# A minibinder for thiamine-phosphate synthase

Our target was a bacterial thiamine-phosphate synthase.

Target sequence: MSLRQGLYLVLTEPRDGYERVCEWAVKAGLPCVQLRYKGHDEREHLVLAHKLRNITAGTDTLFIVNDRPDIALMSGADGLHLGQDDLPAAEARRLIGPELLLGLSTHNLDQVRAANDAPVDYIGFGPLYATNSKACADPVLGPAAIKAAHAMSRHPIVAIGGLNPERIVQLGNYAHNVAVIRAVCDAPEPLIAMQRMHAAYLALLHDRTK

Starting binder sequence: MAETISDLLRELAEQHPFLRIRPPGESPEEFAARFGPPDEFSRVPPREEPTEEDFELLDRFLAVQRAAA

Here is the predicted structure of the unmutated complex.
Amino acid sequence: MSLRQGLYLVLTEPRDGYERVCEWAVKAGLPCVQLRYKGHDEREHLVLAHKLRNITAGTDTLFIVNDRPDIALMSGADGLHLGQDDLPAAEARRLIGPELLLGLSTHNLDQVRAANDAPVDYIGFGPLYATNSKACADPVLGPAAIKAAHAMSRHPIVAIGGLNPERIVQLGNYAHNVAVIRAVCDAPEPLIAMQRMHAAYLALLHDRTK
Amino acid sequence: MAETISDLLRELAEQHPFLRIRPPGESPEEFAARFGPPDEFSRVPPREEPTEEDFELLDRFLAVQRAAA
Repeated sequence: MSLRQGLYLVLTEPRDGYERVCEWAVKAGLPCVQLRYKGHDEREHLVLAHKLRNITAGTDTLFIVNDRPDIALMSGADGLHLGQDDLPAAEARRLIGPELLLGLSTHNLDQVRAANDAPVDYIGFGPLYATNSKACADPVLGPAAIKAAHAMSRHPIVAIGGLNPERIVQLGNYAHNVAVIRAVCDAPEPLIAMQRMHAAYLALLHDRTK
Repeated sequence: MAETISDLLRELAEQHPFLRIRPPGESPEEFAARFGPPDEFSRVPPREEPTEEDFELLDRFLAVQRAAA
């Protein structure tokens, strides 16, 4: 099981609801959808994970759970994404097995280098731009940093942090995926927004002159 | 000795044998025997709705995470 190139959609409190936007992600043929639940109701979190897993089941869109190995496993997710302060990647890999996708967030080049020896399938790299989507103090790296991360990383890179249609075309072909939260979750027409960003980034990846 | 995330994930693997979870102590060969070739099982089948046992286990994961913080 592998992550296809293109738009990596992260769902956090989407205006049109988790299920509807997830259905649109499947219709758009996106490589994946991540559930990044920030509510305080753990039962609701697990129920949502089950619902989104059922929507993506039998499709080419992978379902990834953020932060929670318990919820990823209970819902039958295709993958788990962890941050630097979550369960260590080596421990998570031993517990989830070799076949589930495992992603790890990185926020600087030292972490990218350290991740090269981690048993993960991809890394996140960001925040590239300022964003309100994550309540964290990680420094904004700037879009130029993606080139250095690309040169250093042994894993596919998911570029993240403050991305939108204009910014994703400025990254060059240095990432495997571009991740968005608010650019889809707050969009007036989420299906159109995700289709445009997905197609725009795939077109960029095929441009070998940049 | 305090309950760990690893202990809880092991219990989850025992309760949900159709999930592709490899518990601590199971060899790669034993894992493959339970699930067949990886290509046939690269996507986990859809799961039933959560059970009350799932919710109880979820509460235990949360308690362990809060204690570690």

All the structures and binding outcomes here were computed, not measured.

## The binder's helices and the target's helical face

The first variant combined I5W, R22K, L58Y and F61D, and it was predicted to bind less tightly than the starting design, our baseline. In the binder's fourth helix, L58 had rested against target E42, L46 and I71, and F61 against target D70 and M74. Binder I5 had no stable partner, and R22 only grazed target R94 and G97. The variant could not be placed reliably, so we can only infer that an aspartate beside the acidic D70 was unwelcome.

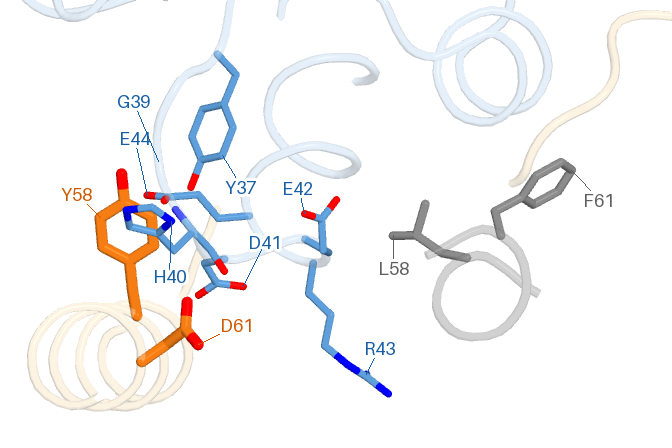
L58Y and F61D laid onto the earlier pose, with old side chains in gray, new ones in orange and target residues, including E42 and R43, in blue. Only one of the repeated predictions is pictured each time, with dashes for its possible hydrogen bonds; the discussion ignores those that don't recur across predictions.

With I21V, R43Y, F55W and F61N, the modelled complex seemed more loosely bound than the baseline. Binder I21 and R43 had only brushed target L73 and M1, respectively, whereas F55 had covered target R43, L46 and V47. No dependable pose emerged. Replacing both contacting phenylalanines of the fourth helix may have spoiled its fit.

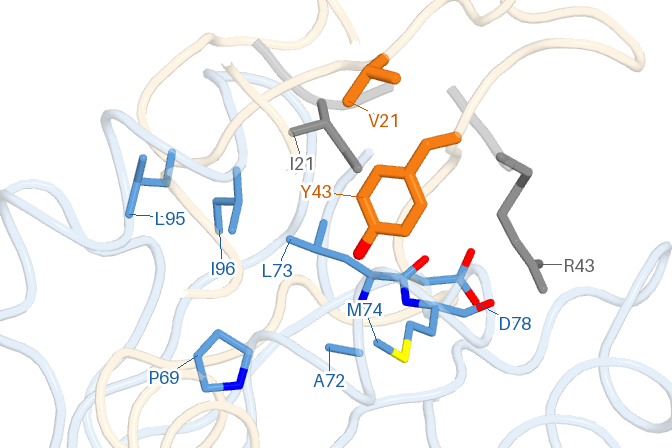
R43Y and I21V laid onto the earlier pose, with target L73, M74, D78 and L95.

Next came L9I, R20Y, R43H and F55I, and predicted affinity went down, again without a clear pose. Binder L9 had leaned on target L95, while both arginines had made only glancing contact. Isoleucine branches close to the backbone and lacks a broad ring, so it may have filled the places of L9 and F55 poorly. The starting design remained the baseline.

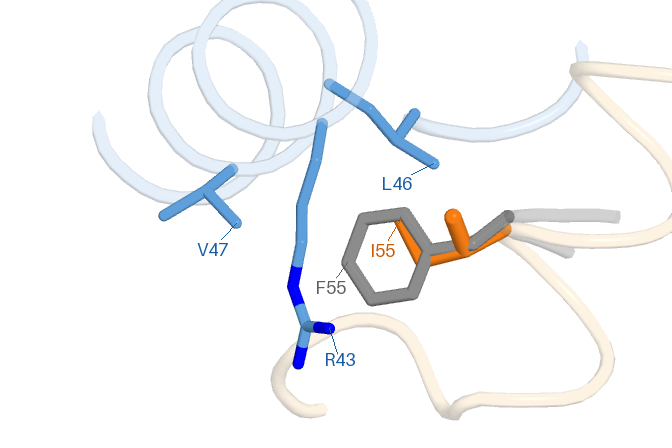
F55I beside target R43, L46 and V47.

## The target's loops around T59 and D78

Let's talk about S42R. It was predicted to help binding, and it became the baseline. In the binder's third helix, the serine had scarcely reached target M1. The arginine formed a salt bridge with target D78, lay against L62 and hydrogen-bonded to the backbone of T56, T59 and T61. Binder P46 also gained contact with target N54. This substitution came alone, so it earned the credit, probably because arginine could reach an acid and several backbone carbonyls at once.

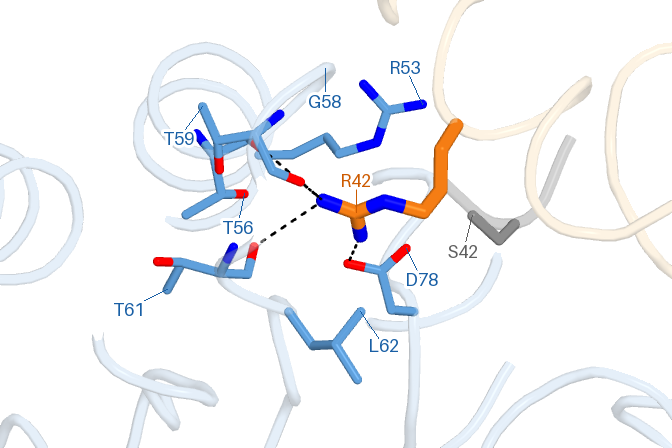
S42R, with the old binder laid onto the new pose, among target T56, T59, T61, L62 and D78.

The variant with L9I, P38Y, R42H and L58W was predicted to bind far less tightly than this baseline. Binder P38 had sat against target E99, and L58 among target E42, L46, D70, I71 and M74. Without a trustworthy new pose, the reasons were uncertain. Histidine was probably too short and too weakly charged to replace R42, and tryptophan may have crowded the leucine's site.

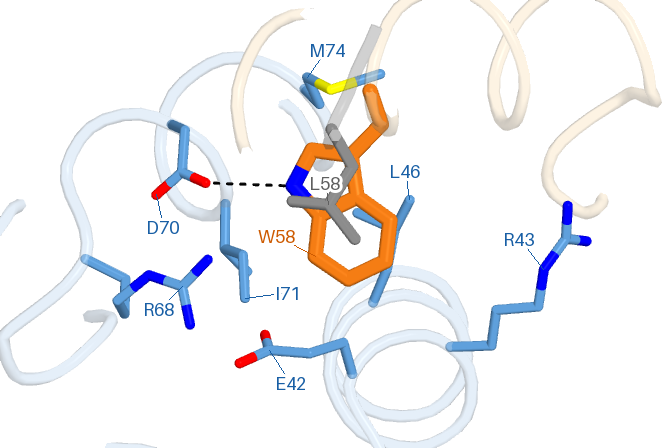
L58W amid target E42, L46, D70, I71 and M74.

## The binder's loops and first helix

With I5L, P45F, P46V and E48P, the modelled complex seemed more tightly bound, and all four were carried forward. Binder positions 5 and 45 had lacked steady partners. Now L5 met target L95, and the backbone of F45 hydrogen-bonded to target R53. Where E48 had skimmed target H50 and N54, the backbone of P48 bonded to H50. V46, however, only grazed target N54, where proline had packed against both R53 and N54.

Elsewhere, binder R47, L62 and Q65 picked up target S75, R68 and D70, respectively, while R42 lost its bonds to the threonine backbones. The loop may have presented its own backbone better, but no single substitution could be credited.

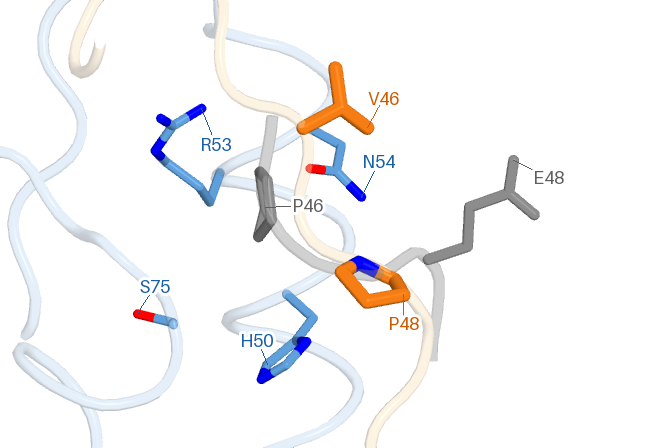
P46V and E48P near target H50, R53, N54 and S75.

Then came S6D, and predicted affinity went up. The serine, in the binder's first helix, had made no lasting contact, but the aspartate formed a salt bridge with target R94. Binder R42 also gained a hydrogen bond to the backbone of target A77. The charge pair plausibly secured the helix beside its nonpolar contact with target L95, and D6 joined the baseline.

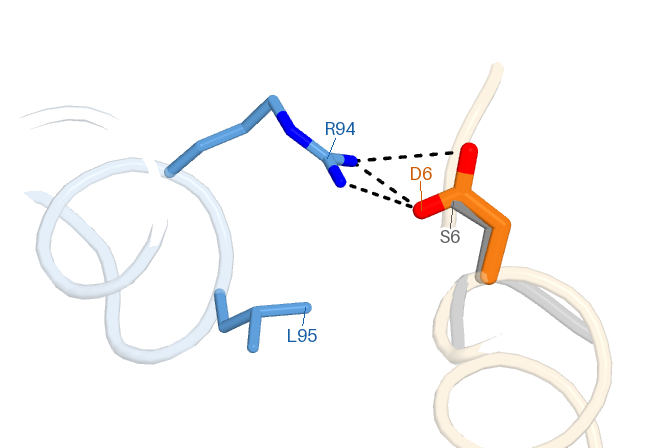
S6D beside target R94 and L95.

## The edges of the site, near target E99 and E42

Let's turn to L12F, R20K, F45Y and L62R. Together they were predicted to hurt binding, and they were dropped. Binder F12 kept the leucine's contacts with target L73 and M74, and Y45 kept the backbone bond to target R53. But K20 lost the arginine's salt bridge to target E99. R62 still lay against target E42 and R68, now pairing with the first while bringing like charge near the second. Binder P48 also lost its bond to target H50, though R47 gained one. The lost bridge and the repulsion may have outweighed the gains.

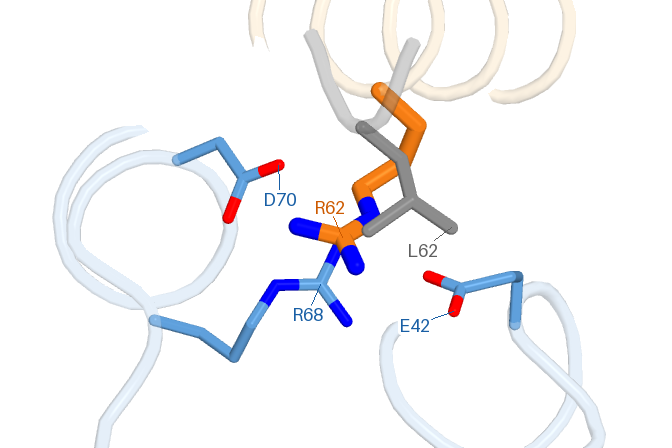
L62R with target E42, R68 and D70.

The F31V variant was predicted to bind less tightly than the baseline. From the binder's second helix, the phenylalanine had lain against target E99, while valine found no steady partner. It was presumably too short, and a new contact between binder F61 and target M74 did not compensate.

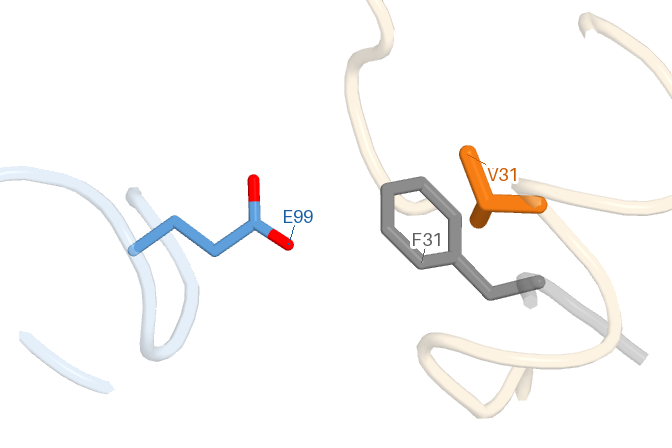
F31V and target E99.

With R22K, the modelled complex seemed about as tightly bound, so the baseline stood. This binder loop arginine had no persistent contact, and the lysine touched target P98. Meanwhile, binder R43 lost a salt bridge to target D78. Either those changes cancelled or neither mattered much.

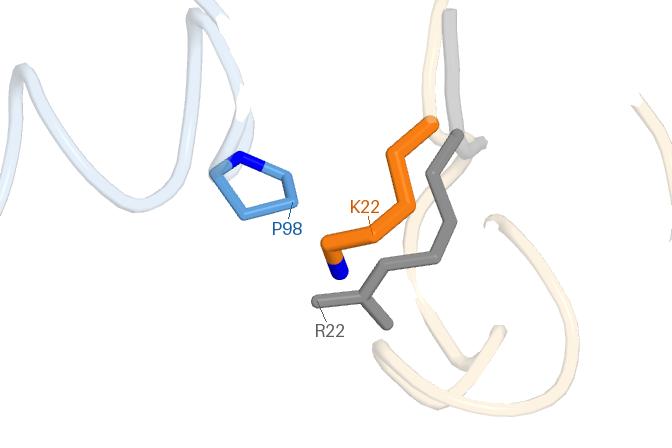
R22K beside target P98.

## The middle of the site, around target H50 and M74

For L5V, L9A, R47H and P50E, predicted affinity fell sharply. Binder V5 still met target L95, but A9 hardly reached it. Binder H47 stayed against target H50, R53 and S75 and hydrogen-bonded to H50, yet lost the arginine's bonds to target N54 and the M74 backbone. Binder E50 kept the proline's contacts with target L46, V47 and H50 and also bonded to H50. Those new bonds may have been poor payment for thinner packing and a charge beside nonpolar residues.

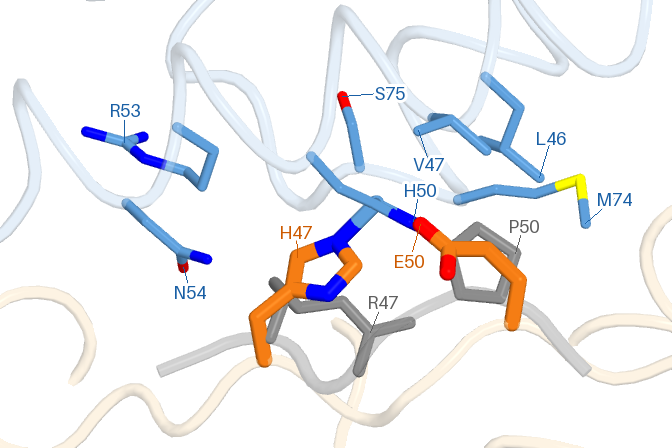
R47H and P50E with target L46, V47, H50, N54 and M74.

Now consider R42E, V46A, R47N and Q65K. This set was predicted to hurt binding. Binder E42 kept a backbone bond to target R53 but lost the salt bridge to D78 and the bond to A77. A46 retreated from target N54, N47 bonded to the backbone of target S75 instead of M74, and K65 gave up the glutamine's bond to target D70. Reversing the charge near D78 was a likely contributor, though it was not tested alone.

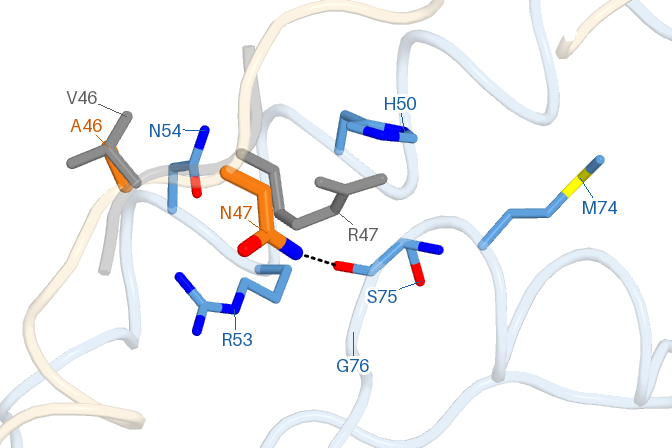
R47N and V46A near target R53, N54, M74 and S75.

The I21V variant was predicted to bind about as tightly as the baseline and was not kept. Both binder side chains merely brushed target L73, so trimming a methyl group probably cost little. Binder F61 gained contact with target M74, while R42 lost its bond to target A77.

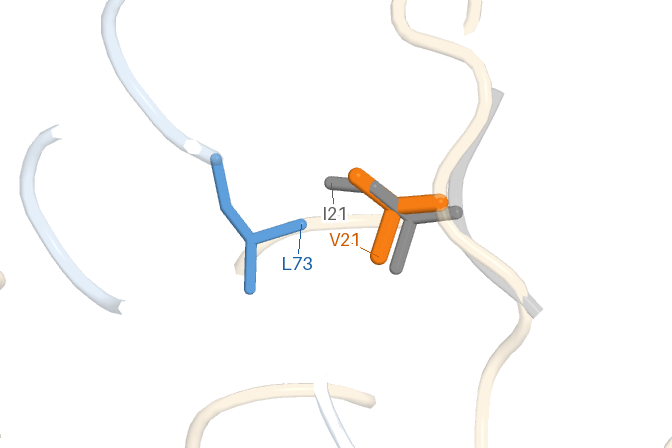
I21V beside target L73.

## The binder's third and fourth helices and the loop between them

With P23L, P37S, R43K and L58A, the modelled complex seemed more tightly bound, and this became the baseline. Binder positions 23 and 37 had no steady contact before or after. K43 only skimmed target A57 and G58, giving up the arginine's bonds to G58, T59 and D78. A58 traded the leucine's broad packing for a backbone hydrogen bond to target R68. Elsewhere, binder R22 met target G97, F41 met target G76, and R42 exchanged bonds with target R53 and A77 for a backbone pairing with G58.

With so much lost, the contacts did not readily explain the gain. Perhaps alanine let the helix settle differently, or removing prolines eased the binder's fold.

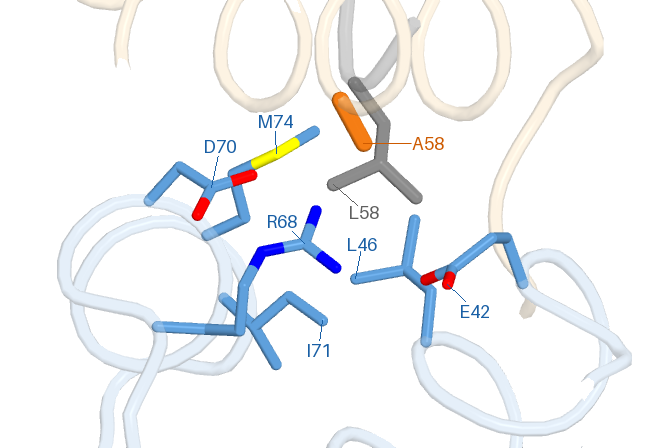
L58A with target E42, L46, R68, I71 and M74.

For D59N, predicted affinity stayed about level, and the baseline was unchanged. Both versions of this binder residue only grazed target E42, apparently too lightly for the charge to matter.

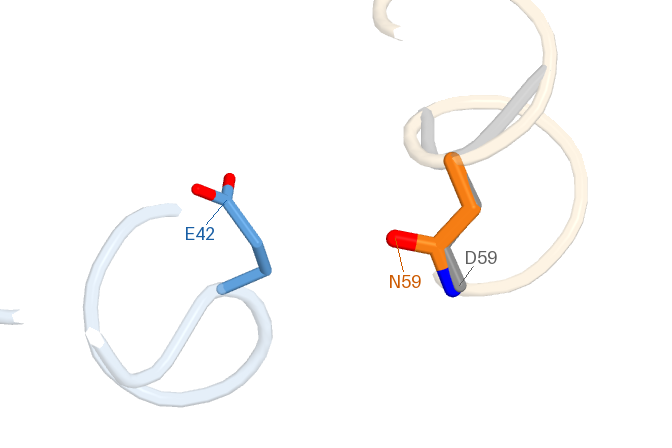
D59N beside target E42.

Let's look at F45I, P48A, P50V and F61L. They were predicted to hurt binding badly. Binder I45 lay against target N54 instead of bonding to R53, and A48 lost the backbone bond to target H50, although V44 and V46 made new backbone bonds. Binder V50 kept the proline's partners, and L61 touched target M74 as well as D70, but A58 lost its bond to target R68. Removing both prolines may have left the loop too flexible.

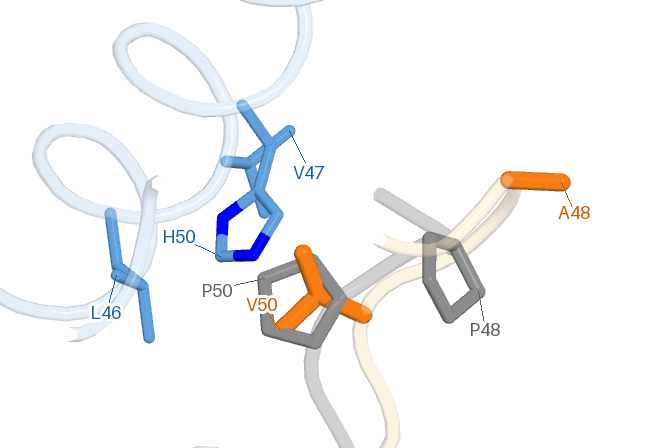
P50V and P48A near target L46, V47 and H50.

The variant with D6L, L19S, R42Y and K43D was predicted to bind far less tightly than the baseline, and it yielded no reliable pose. Binder D6 and R42 had formed salt bridges with target R94 and D78, L19 had covered target M74, and K43 had made only light contact. Removing both charge partners probably did much of the damage, perhaps compounded by a new acid near D78.

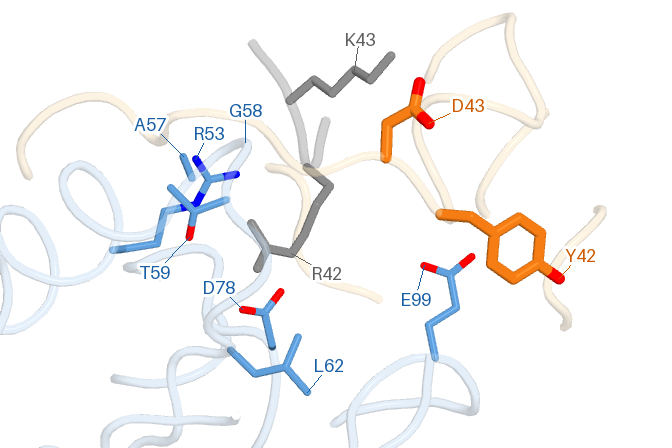
R42Y and K43D laid onto the earlier pose, with target R53, G58, T59 and D78.

## The whole interface

The best design was therefore the variant that added P23L, P37S, R43K and L58A to the inherited S42R, I5L, P45F, P46V, E48P and S6D. It was predicted to bind far better than the start, with a confidently modelled interface.

Final binder sequence: MAETLDDLLRELAEQHPFLRIRLPGESPEEFAARFGSPDEFRKVFVRPEPTEEDFELADRFLAVQRAAA

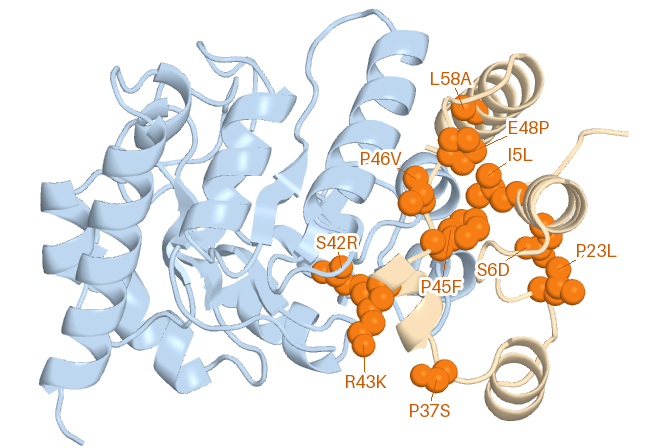
The final complex, with the target in pale blue, the binder in pale orange and side chains that differ from the start as orange spheres.

So what did this target want? The predictions most clearly favored an arginine at binder position 42, for target D78 and the nearby backbone, an aspartate at 6, for target R94, and phenylalanine over valine at 31, against target E99. Each was supported by a single substitution.

The rest came from grouped substitutions and modelled contacts, so it was less certain. The predictions favored binder leucines at 5 and 9 against target L95, and at 12, 19 and 57 against target M74. They favored arginine at 20 for target E99, and a loop with R47, P48 and P50 running past target H50, with backbone bonds to H50, R53 and N54. In the fourth helix, the favored design had E52 paired with target R43, F55 over target L46 and V47, and F61 and Q65 at target D70, and alanine sufficed at 58.

Modest changes at binder positions 21, 22 and 59 made little predicted difference. The predictions went against variants that removed the charges at 6 or 42, shrank the leucines at 5 and 9, replaced the prolines at 48 and 50 or the phenylalanines at 55 and 61, put a large ring at 58, or placed a positive charge beside target R68.